The target is a carrier domain-containing protein from Actinomycetes. Its binding site is largely helical, with neighbouring loops, and mixes hydrophobic and charged side chains.

Target sequence: MSAPVASAAAVTVADRVRVALRLQFGALVDPVGADDLLSDALGDRYDSLAALECVCRIESTFGIEVDFVEHDIRHHFSTLRLIAEFVAERLEDLAVLGGATDS

Starting binder, a nanobody: QVQLVESGGGLVQAGGSLRLSCAASGSLSGLLMMGWYRQAPGKQRELVAVIFIDGSLRYADSVEGRSTISSDNAKNTVYLQLSSLKPEDTAVYYCNAAVEDPSTPLGFRRYWGQGTQVTVSS

Here is the predicted structure of the unmutated complex.
Amino acid sequence: MSAPVASAAAVTVADRVRVALRLQFGALVDPVGADDLLSDALGDRYDSLAALECVCRIESTFGIEVDFVEHDIRHHFSTLRLIAEFVAERLEDLAVLGGATDS
Amino acid sequence: QVQLVESGGGLVQAGGSLRLSCAASGSLSGLLMMGWYRQAPGKQRELVAVIFIDGSLRYADSVEGRSTISSDNAKNTVYLQLSSLKPEDTAVYYCNAAVEDPSTPLGFRRYWGQGTQVTVSS
């Protein structure tokens, strides 16, 4: 939410995240609300391998690296909305920081 | 702990090919994934290609059709064949592995190699 309110880019990110997860989990994602815990909604389908595949799918879809910080990644990948917000922040950070700064 | 050793980088002409390899050693019980990321100067590190323990693959759009990831499970080694190389493929290529780890929030832990330089001249 550091960008202008109602950004078209932020809406596109949320739509693209849902599409990405649907490619992984299929129709199981369709009834999942933006604020539903993915672990609850997907149950046994959301194991360690599936979480890793989800991270990698988000990285490849958006051209970002998901850096694992022990407690932050569980939060950021817990719901569709939080994934979309994380991605939007990473993309905004790359646009603002352009030049020599590496993350 | 997991150690990853990359090799196969170097200088190559545009249109050429390289094969990168990465050997994993150490505590590999529960290995979930191995693969390759790259970091070009001034850019964030990005996924290039990964192979998961269930055999599924993922490629970045920028290298799809020009790269092939494969594995030799007996040697815990993955390979990345890059072809039709372009100057934009110039980067440090890092091997990455993910291992099941119940002590972490998502149940896995990632390990990184030190990287191997690939330079594509025009």
């Amino acid at each position: 939410m550091s960008a202008p309110v109602a950004s078209a880019a932020a809406v596109t990110v949320a739509d693209r995240v849902r599409v990405a997860l649907r490619l992984q989990f299929g129709a199981l994602v369709d009834p999942v609300g933006a604020d539903d815990l993915l672990s609850d909604a997907l149950g046994d389908r959301y194991d360690s391998l599936a979480a890793l595949e989800c991270v990698c799918r988000i990285e490849s879809t958006f051209g970002i690296e998901v850096d694992f910080v022990e407690h932050d990644i569980r939060h950021h990948f817990s719901t569709l909305r939080l994934i979309a917000e994380f991605v939007a922040e990473r993309l905004e950070d790359l646009a603002v920081l352009g030049g020599a700064t590496d993350s | 702990q997991v150690q990853l050793v990359e090799s196969g980088g170097g200088l190559v002409q545009a249109g050429g090919s390289l094969r990168l390899s990465c050997a994993a050693s150490g505590s590999l019980s529960g290995l979930l994934m191995m693969g390759w990321y790259r970091q070009a100067p001034g850019k964030q590190r990005e996924l290039v290609a990964v192979i998961f323990i269930d055999g599924s693959l993922r490629y970045a759009d920028s290298v799809e059709g020009r790269s092939t990831i494969s594995s030799d499970n007996a040697k815990n080694t993955v390979y990345l064949q890059l072809s039709s190389l372009k100057p934009e493929d110039t980067a440090v290529y890092y091997c990455n592995a993910a291992v099941e780890d119940p002590s972490t929030p998502l149940g896995f832990r990632r390990y990184w190699g030190q990287g191997t330089q690939v330079t594509v001249s025009s």

Residues are numbered sequentially along each chain, not by an antibody scheme. All structures and changes in binding here are computed, and none has been checked by experiment. Each trial makes swaps in the template, the best binder so far.

Trial 1. What do Y59H and E100R do? The binder's Y59, in CDR2, grazes target S60, while E100, in CDR3, has no stable contact.

Result: Predicted binding is essentially unchanged, and the template stays. H59 makes no lasting contact and R100 only brushes target S48, so even the charge reversal probably has little to act on.

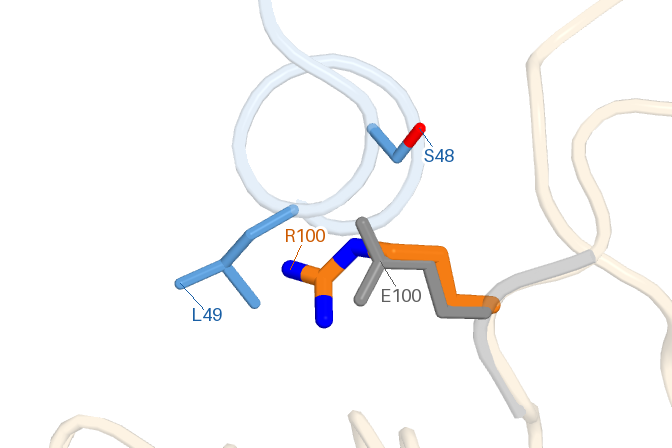
E100R beside target S48 and L49, with the old side chain gray, the new one orange and target residues blue. Here and below, any dashes link polar atoms that lie close in one sampled model; the text counts only contacts that most of the models share.

Trial 2. How does the binder respond to F52W with F108M? F52, in CDR2, rests against target L49, L52, E53 and C56. F108, in CDR3, meets target A51, L52 and F68.

Result: The predicted effect is strongly negative, and both swaps are dropped. The variant cannot be placed reliably on the target. Changing both rings around target L52 may spoil the fit, but neither swap can be singled out.

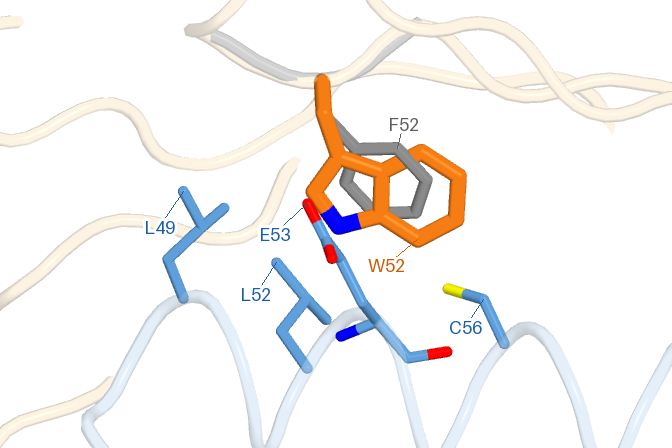
F52W laid onto the earlier design's pose, with target L49, L52, E53 and C56.

Trial 3. What follows from D54E and R58Y in CDR2? D54 touches target L49 and lies near the like-charged E53. R58 lies against target R57, also of like charge, and hydrogen-bonds to S60.

Result: The pair underperforms badly in silico and is discarded. E54 keeps the acidic pairing, and Y58 still touches R57 and bonds to S60. The binder's framework Q44 loses target I64 and E65, but the contacts do not clearly explain so large a drop.

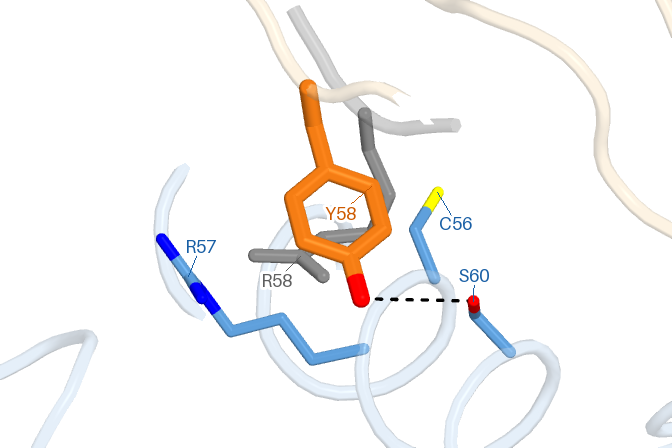
R58Y with target C56, R57 and S60.

Trial 4. What if F52W comes with R58G? F52 covers the target helix from L49 to C56, and R58 continues along it to R57 and S60.

Result: These swaps are predicted to impair binding severely, so the template stands. Again no reliable pose emerges. The bulky tryptophan, shared with trial 2, is a suspect, though glycine also removes a side chain and may loosen the backbone.

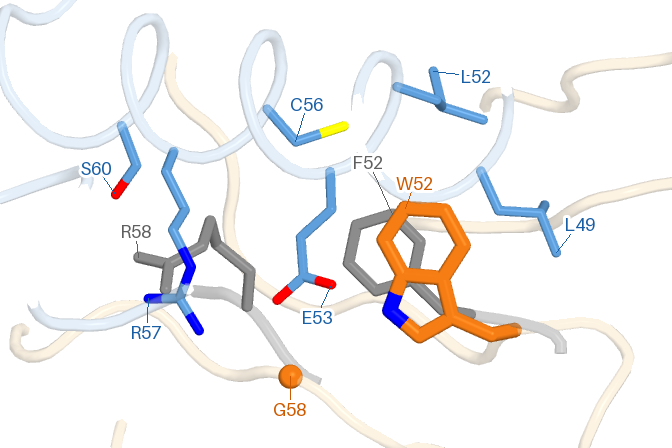
F52W and R58G with target L49, L52, E53, C56, R57 and S60.

Trial 5. How does P105W fare in CDR3? P105 touches target R74 and hydrogen-bonds to it through the backbone.

Result: The predicted effect is neutral, and proline stays. W105 spreads across target I73, R74 and F77, but the backbone bond disappears, as does binder Q44's contact with target E65. Gains and losses may cancel.

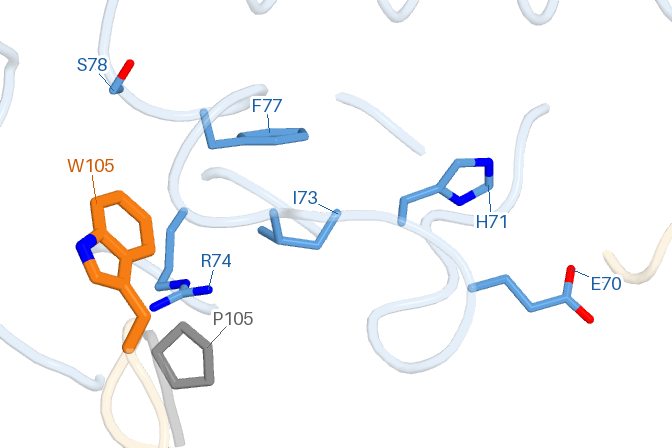
P105W with target E70, H71, I73, R74, F77 and S78.

Trial 6. What comes of R58L with L106F? R58 sits against target R57 and S60, while L106, in CDR3, touches target I73.

Result: The variant outperforms the template in silico and replaces it. L58 lies on target C56 and R57, and F106 reaches F68, H71 and D72. Binder E100 and F108 pick up target S48, while Q44 loses I64 and E65. Less charge repulsion and broader aromatic packing could both help, and their shares cannot be separated.

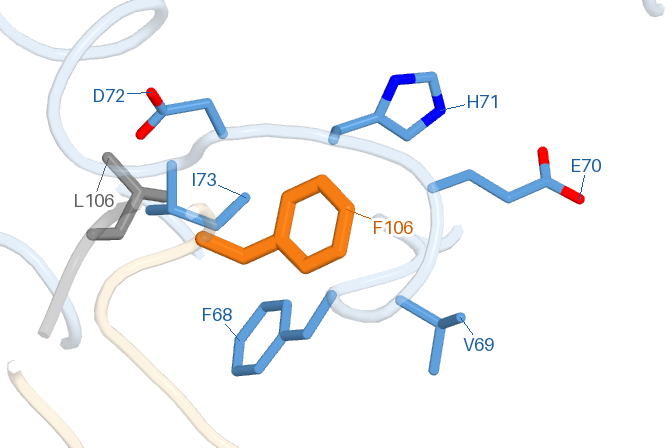
L106F with target F68, V69, E70, H71, D72 and I73, the old binder laid onto the new pose.

Trial 7. Does S56N matter? The binder's S56, in CDR2, only skims target E53.

Result: The swap is predicted to improve binding and joins the template. N56 hydrogen-bonds to E53, probably because its longer amide side chain reaches the carboxylate more easily than serine does. Binder F106 also gains target V55 and I73.

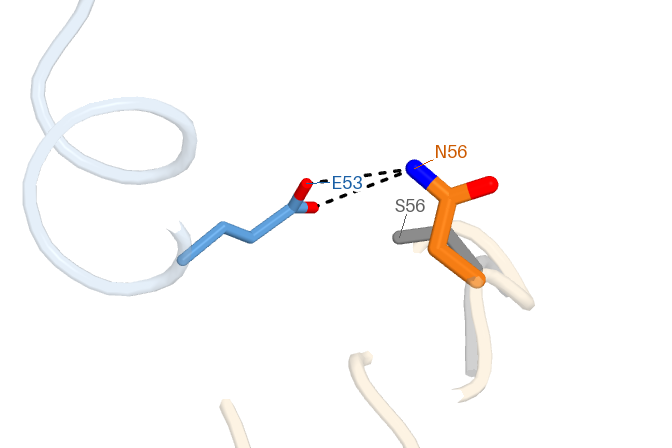
S56N with target E53.

Trial 8. What happens with F52S and F106A? F52 covers target L49, L52, E53 and C56. F106 now meets target A51, L52, V55, F68 and I73, with a backbone hydrogen bond to R74.

Result: The variant performs about as well as the template in silico and is not adopted. S52 hydrogen-bonds to E53, A106 forms a backbone-to-backbone bond with F68, and binder M33 settles against target L52 and E53. These contacts may make up for the missing rings.

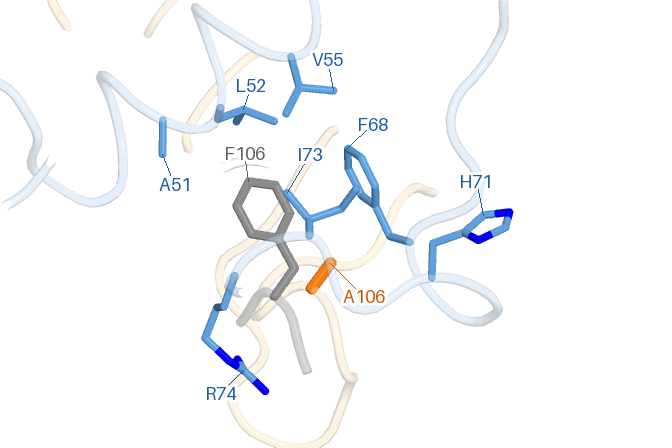
F106A with target A51, L52, V55, F68, I73 and R74.

Trial 9. What is the effect of T104I and R110V in CDR3? T104 touches target V69. R110 forms a salt bridge with target E59 and leans on F68.

Result: Little changes in predicted binding, so the template is kept. I104 meets target R74, and V110 retains F68 without the salt bridge. That bridge appears dispensable here, perhaps offset by new packing, including binder F106 on target Y46 and D47.

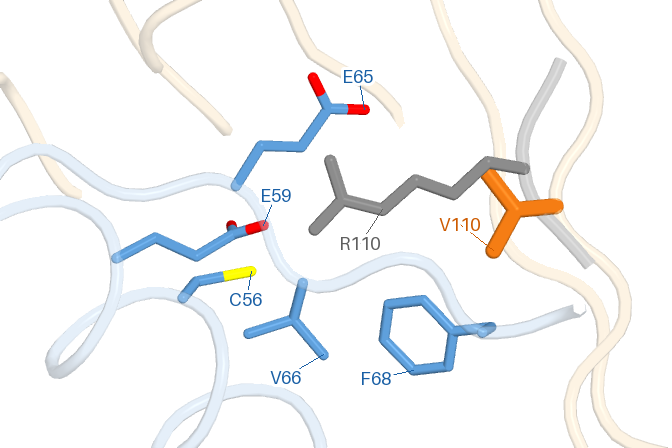
R110V with target C56, E59, E65, V66 and F68.

Trial 10. And P105H with R110P? P105 touches target D72 and bonds to R74 through the backbone, while R110 engages target E59 and F68.

Result: The predicted effect is negative, and neither swap is kept. H105 retains only the backbone bond, P110 retains only F68, and binder W112 loses target E65. Since losing the salt bridge was tolerated in trial 9, moving a rigid proline within CDR3 may be part of the cost.

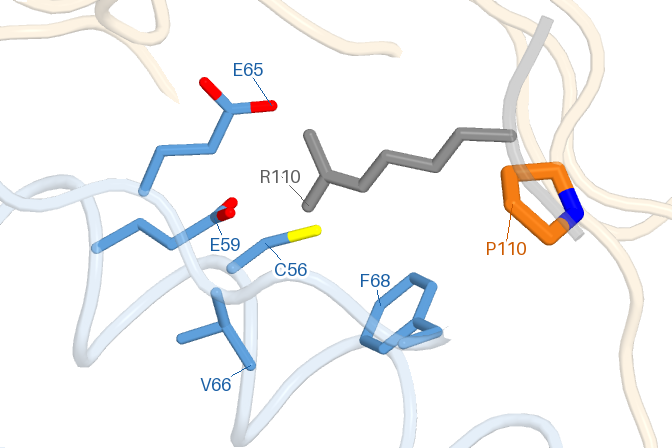
R110P with target C56, E59, E65, V66 and F68.

Trial 11. What does V99L do? V99, in CDR3, has no lasting contact with the target.

Result: There is no appreciable predicted effect, and the template is unchanged. L99 makes no stable contact either, so its extra carbon probably adds nothing to the interface.

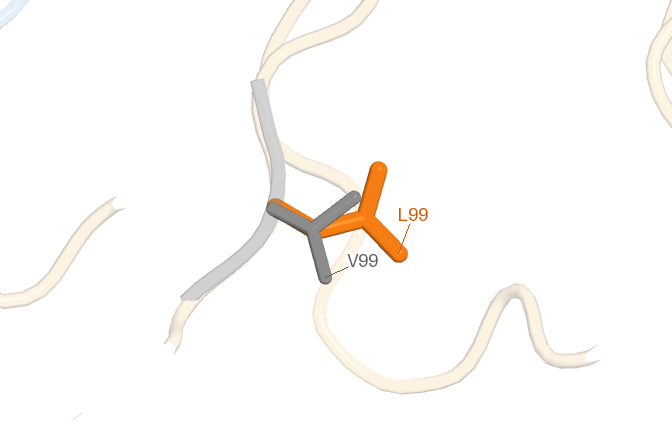
V99L, with no target residue close enough to draw.

Trial 12. How does T104S compare? T104 rests on target V69.

Result: It comes out level in silico, and threonine stays. S104 only grazes target R74, while binder F106 trades target V55 and I73 for V69 and H71. Position 104 seems to contribute little.

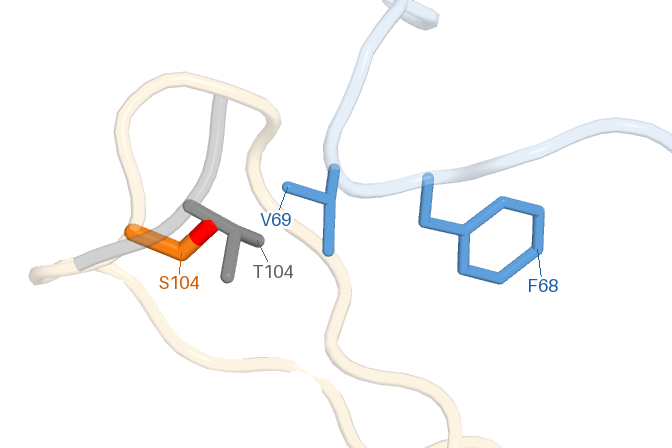
T104S with target F68 and V69.

Trial 13. What about V99L together with D101N? Neither CDR3 residue is in stable contact with the target.

Result: The predicted effect is positive, and both swaps enter the template. Neither new residue contacts the target steadily, but binder F106 shifts from target V55 and I73 toward Y46 and D47, gaining a backbone hydrogen bond to S48. V99L alone was neutral, which points to D101N, at least alongside L99. Removing its charge may reshape the loop or ease its approach to an acidic target.

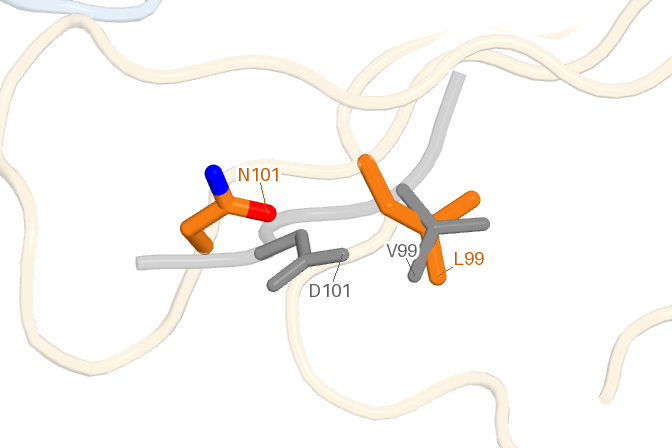
V99L and D101N, with no target residue close enough to draw.

Trial 14. How does the same substitution fare in CDR2, as D54N? D54 touches target L49.

Result: Predicted binding holds steady, and aspartate stays. N54 touches L49 too, suggesting that this contact depends little on charge.

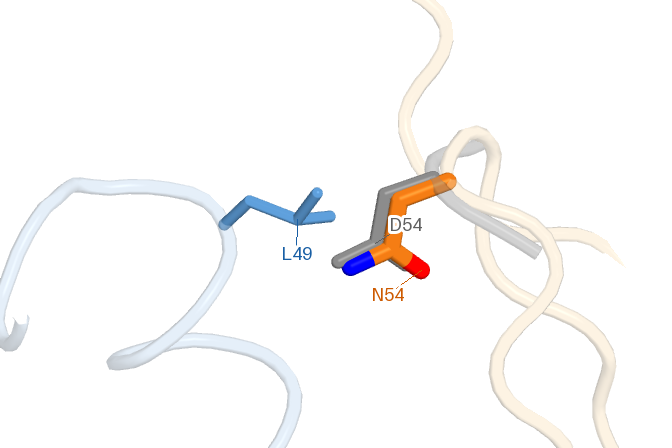
D54N with target L49.

Trial 15. What do F52Y and F106L bring? F52 lies on target L49, L52, E53 and C56. F106 meets target Y46, D47, S48, A51 and R74, with its backbone bonded to S48.

Result: The pair falls far below the template in silico and is set aside. Y52 loses C56, and L106 sits on target F68 and I73 instead. The hydrogen bonds from binder N56 to target E53 and binder E100 to target S48 also vanish. Either swap could be unsettling the interface.

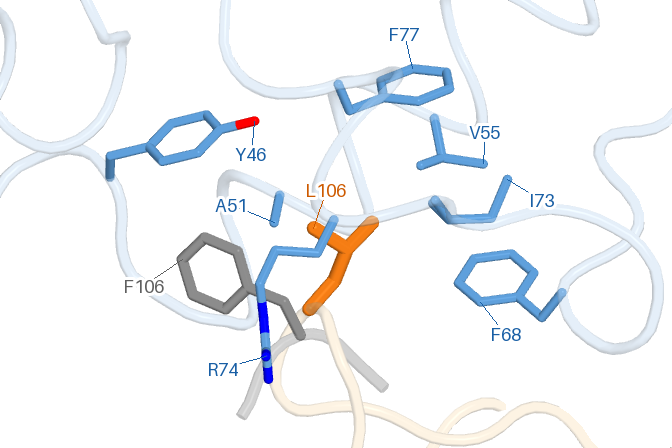
F106L with target Y46, A51, V55, F68, I73, R74 and F77.

Trial 16. What does R110F do? R110 forms a salt bridge with target E59, hydrogen-bonds to the V66 backbone and touches F68.

Result: The swap is predicted to impair binding sharply, and arginine stays. F110 contacts target L52 and F68 but loses both polar links, and binder E100 loses its bond to target S48. As valine was tolerated in an earlier pairing, the ring's bulk may matter as well as the missing charge.

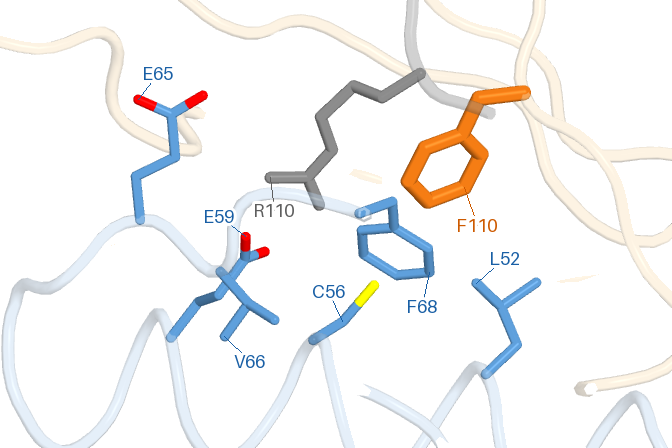
R110F with target L52, C56, E59, E65, V66 and F68.

The best design overall comes from trial 13 and carries S56N, R58L, V99L, D101N and L106F. It far outperforms the starting binder in silico, and its interface is modelled with confidence.

Final sequence: QVQLVESGGGLVQAGGSLRLSCAASGSLSGLLMMGWYRQAPGKQRELVAVIFIDGNLLYADSVEGRSTISSDNAKNTVYLQLSSLKPEDTAVYYCNAALENPSTPFGFRRYWGQGTQVTVSS

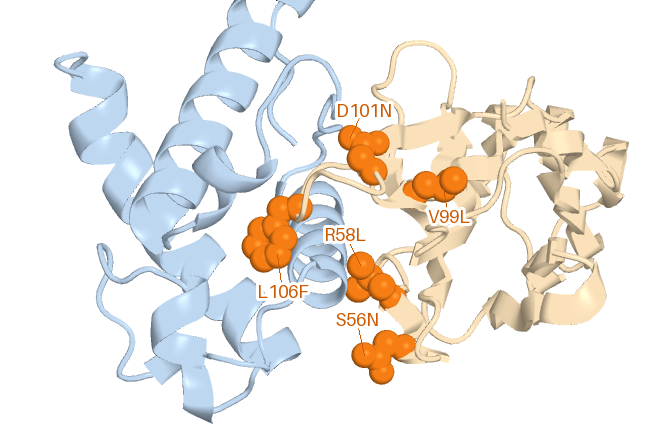
The final complex, with the target pale blue, the binder pale orange and side chains that differ from the start as orange spheres.

What does this target want? The predictions favor hydrophobic cover for its L49, L52, C56 and F68, supplied by binder L32, L47, F52, I53 and F108. They also favor leucine at binder 58 beside target R57 and phenylalanine at 106, a gain seen as a pair, and neutral asparagine at 101 alongside L99.

The favored design gives the target's acids polar partners: binder N56 for E53, Y37 and R110 for E59, and R45 for E65. Binder E100 and the F106 backbone hydrogen-bond to target S48.

The predictions argue against phenylalanine at binder 110 and, less directly, proline there or tryptophan or tyrosine at 52, which were tried only with other swaps. Smaller residues at 52 and 106 together, or valine at 110 with I104, are tolerated without predicted gain, so added bulk looks riskier than trimming.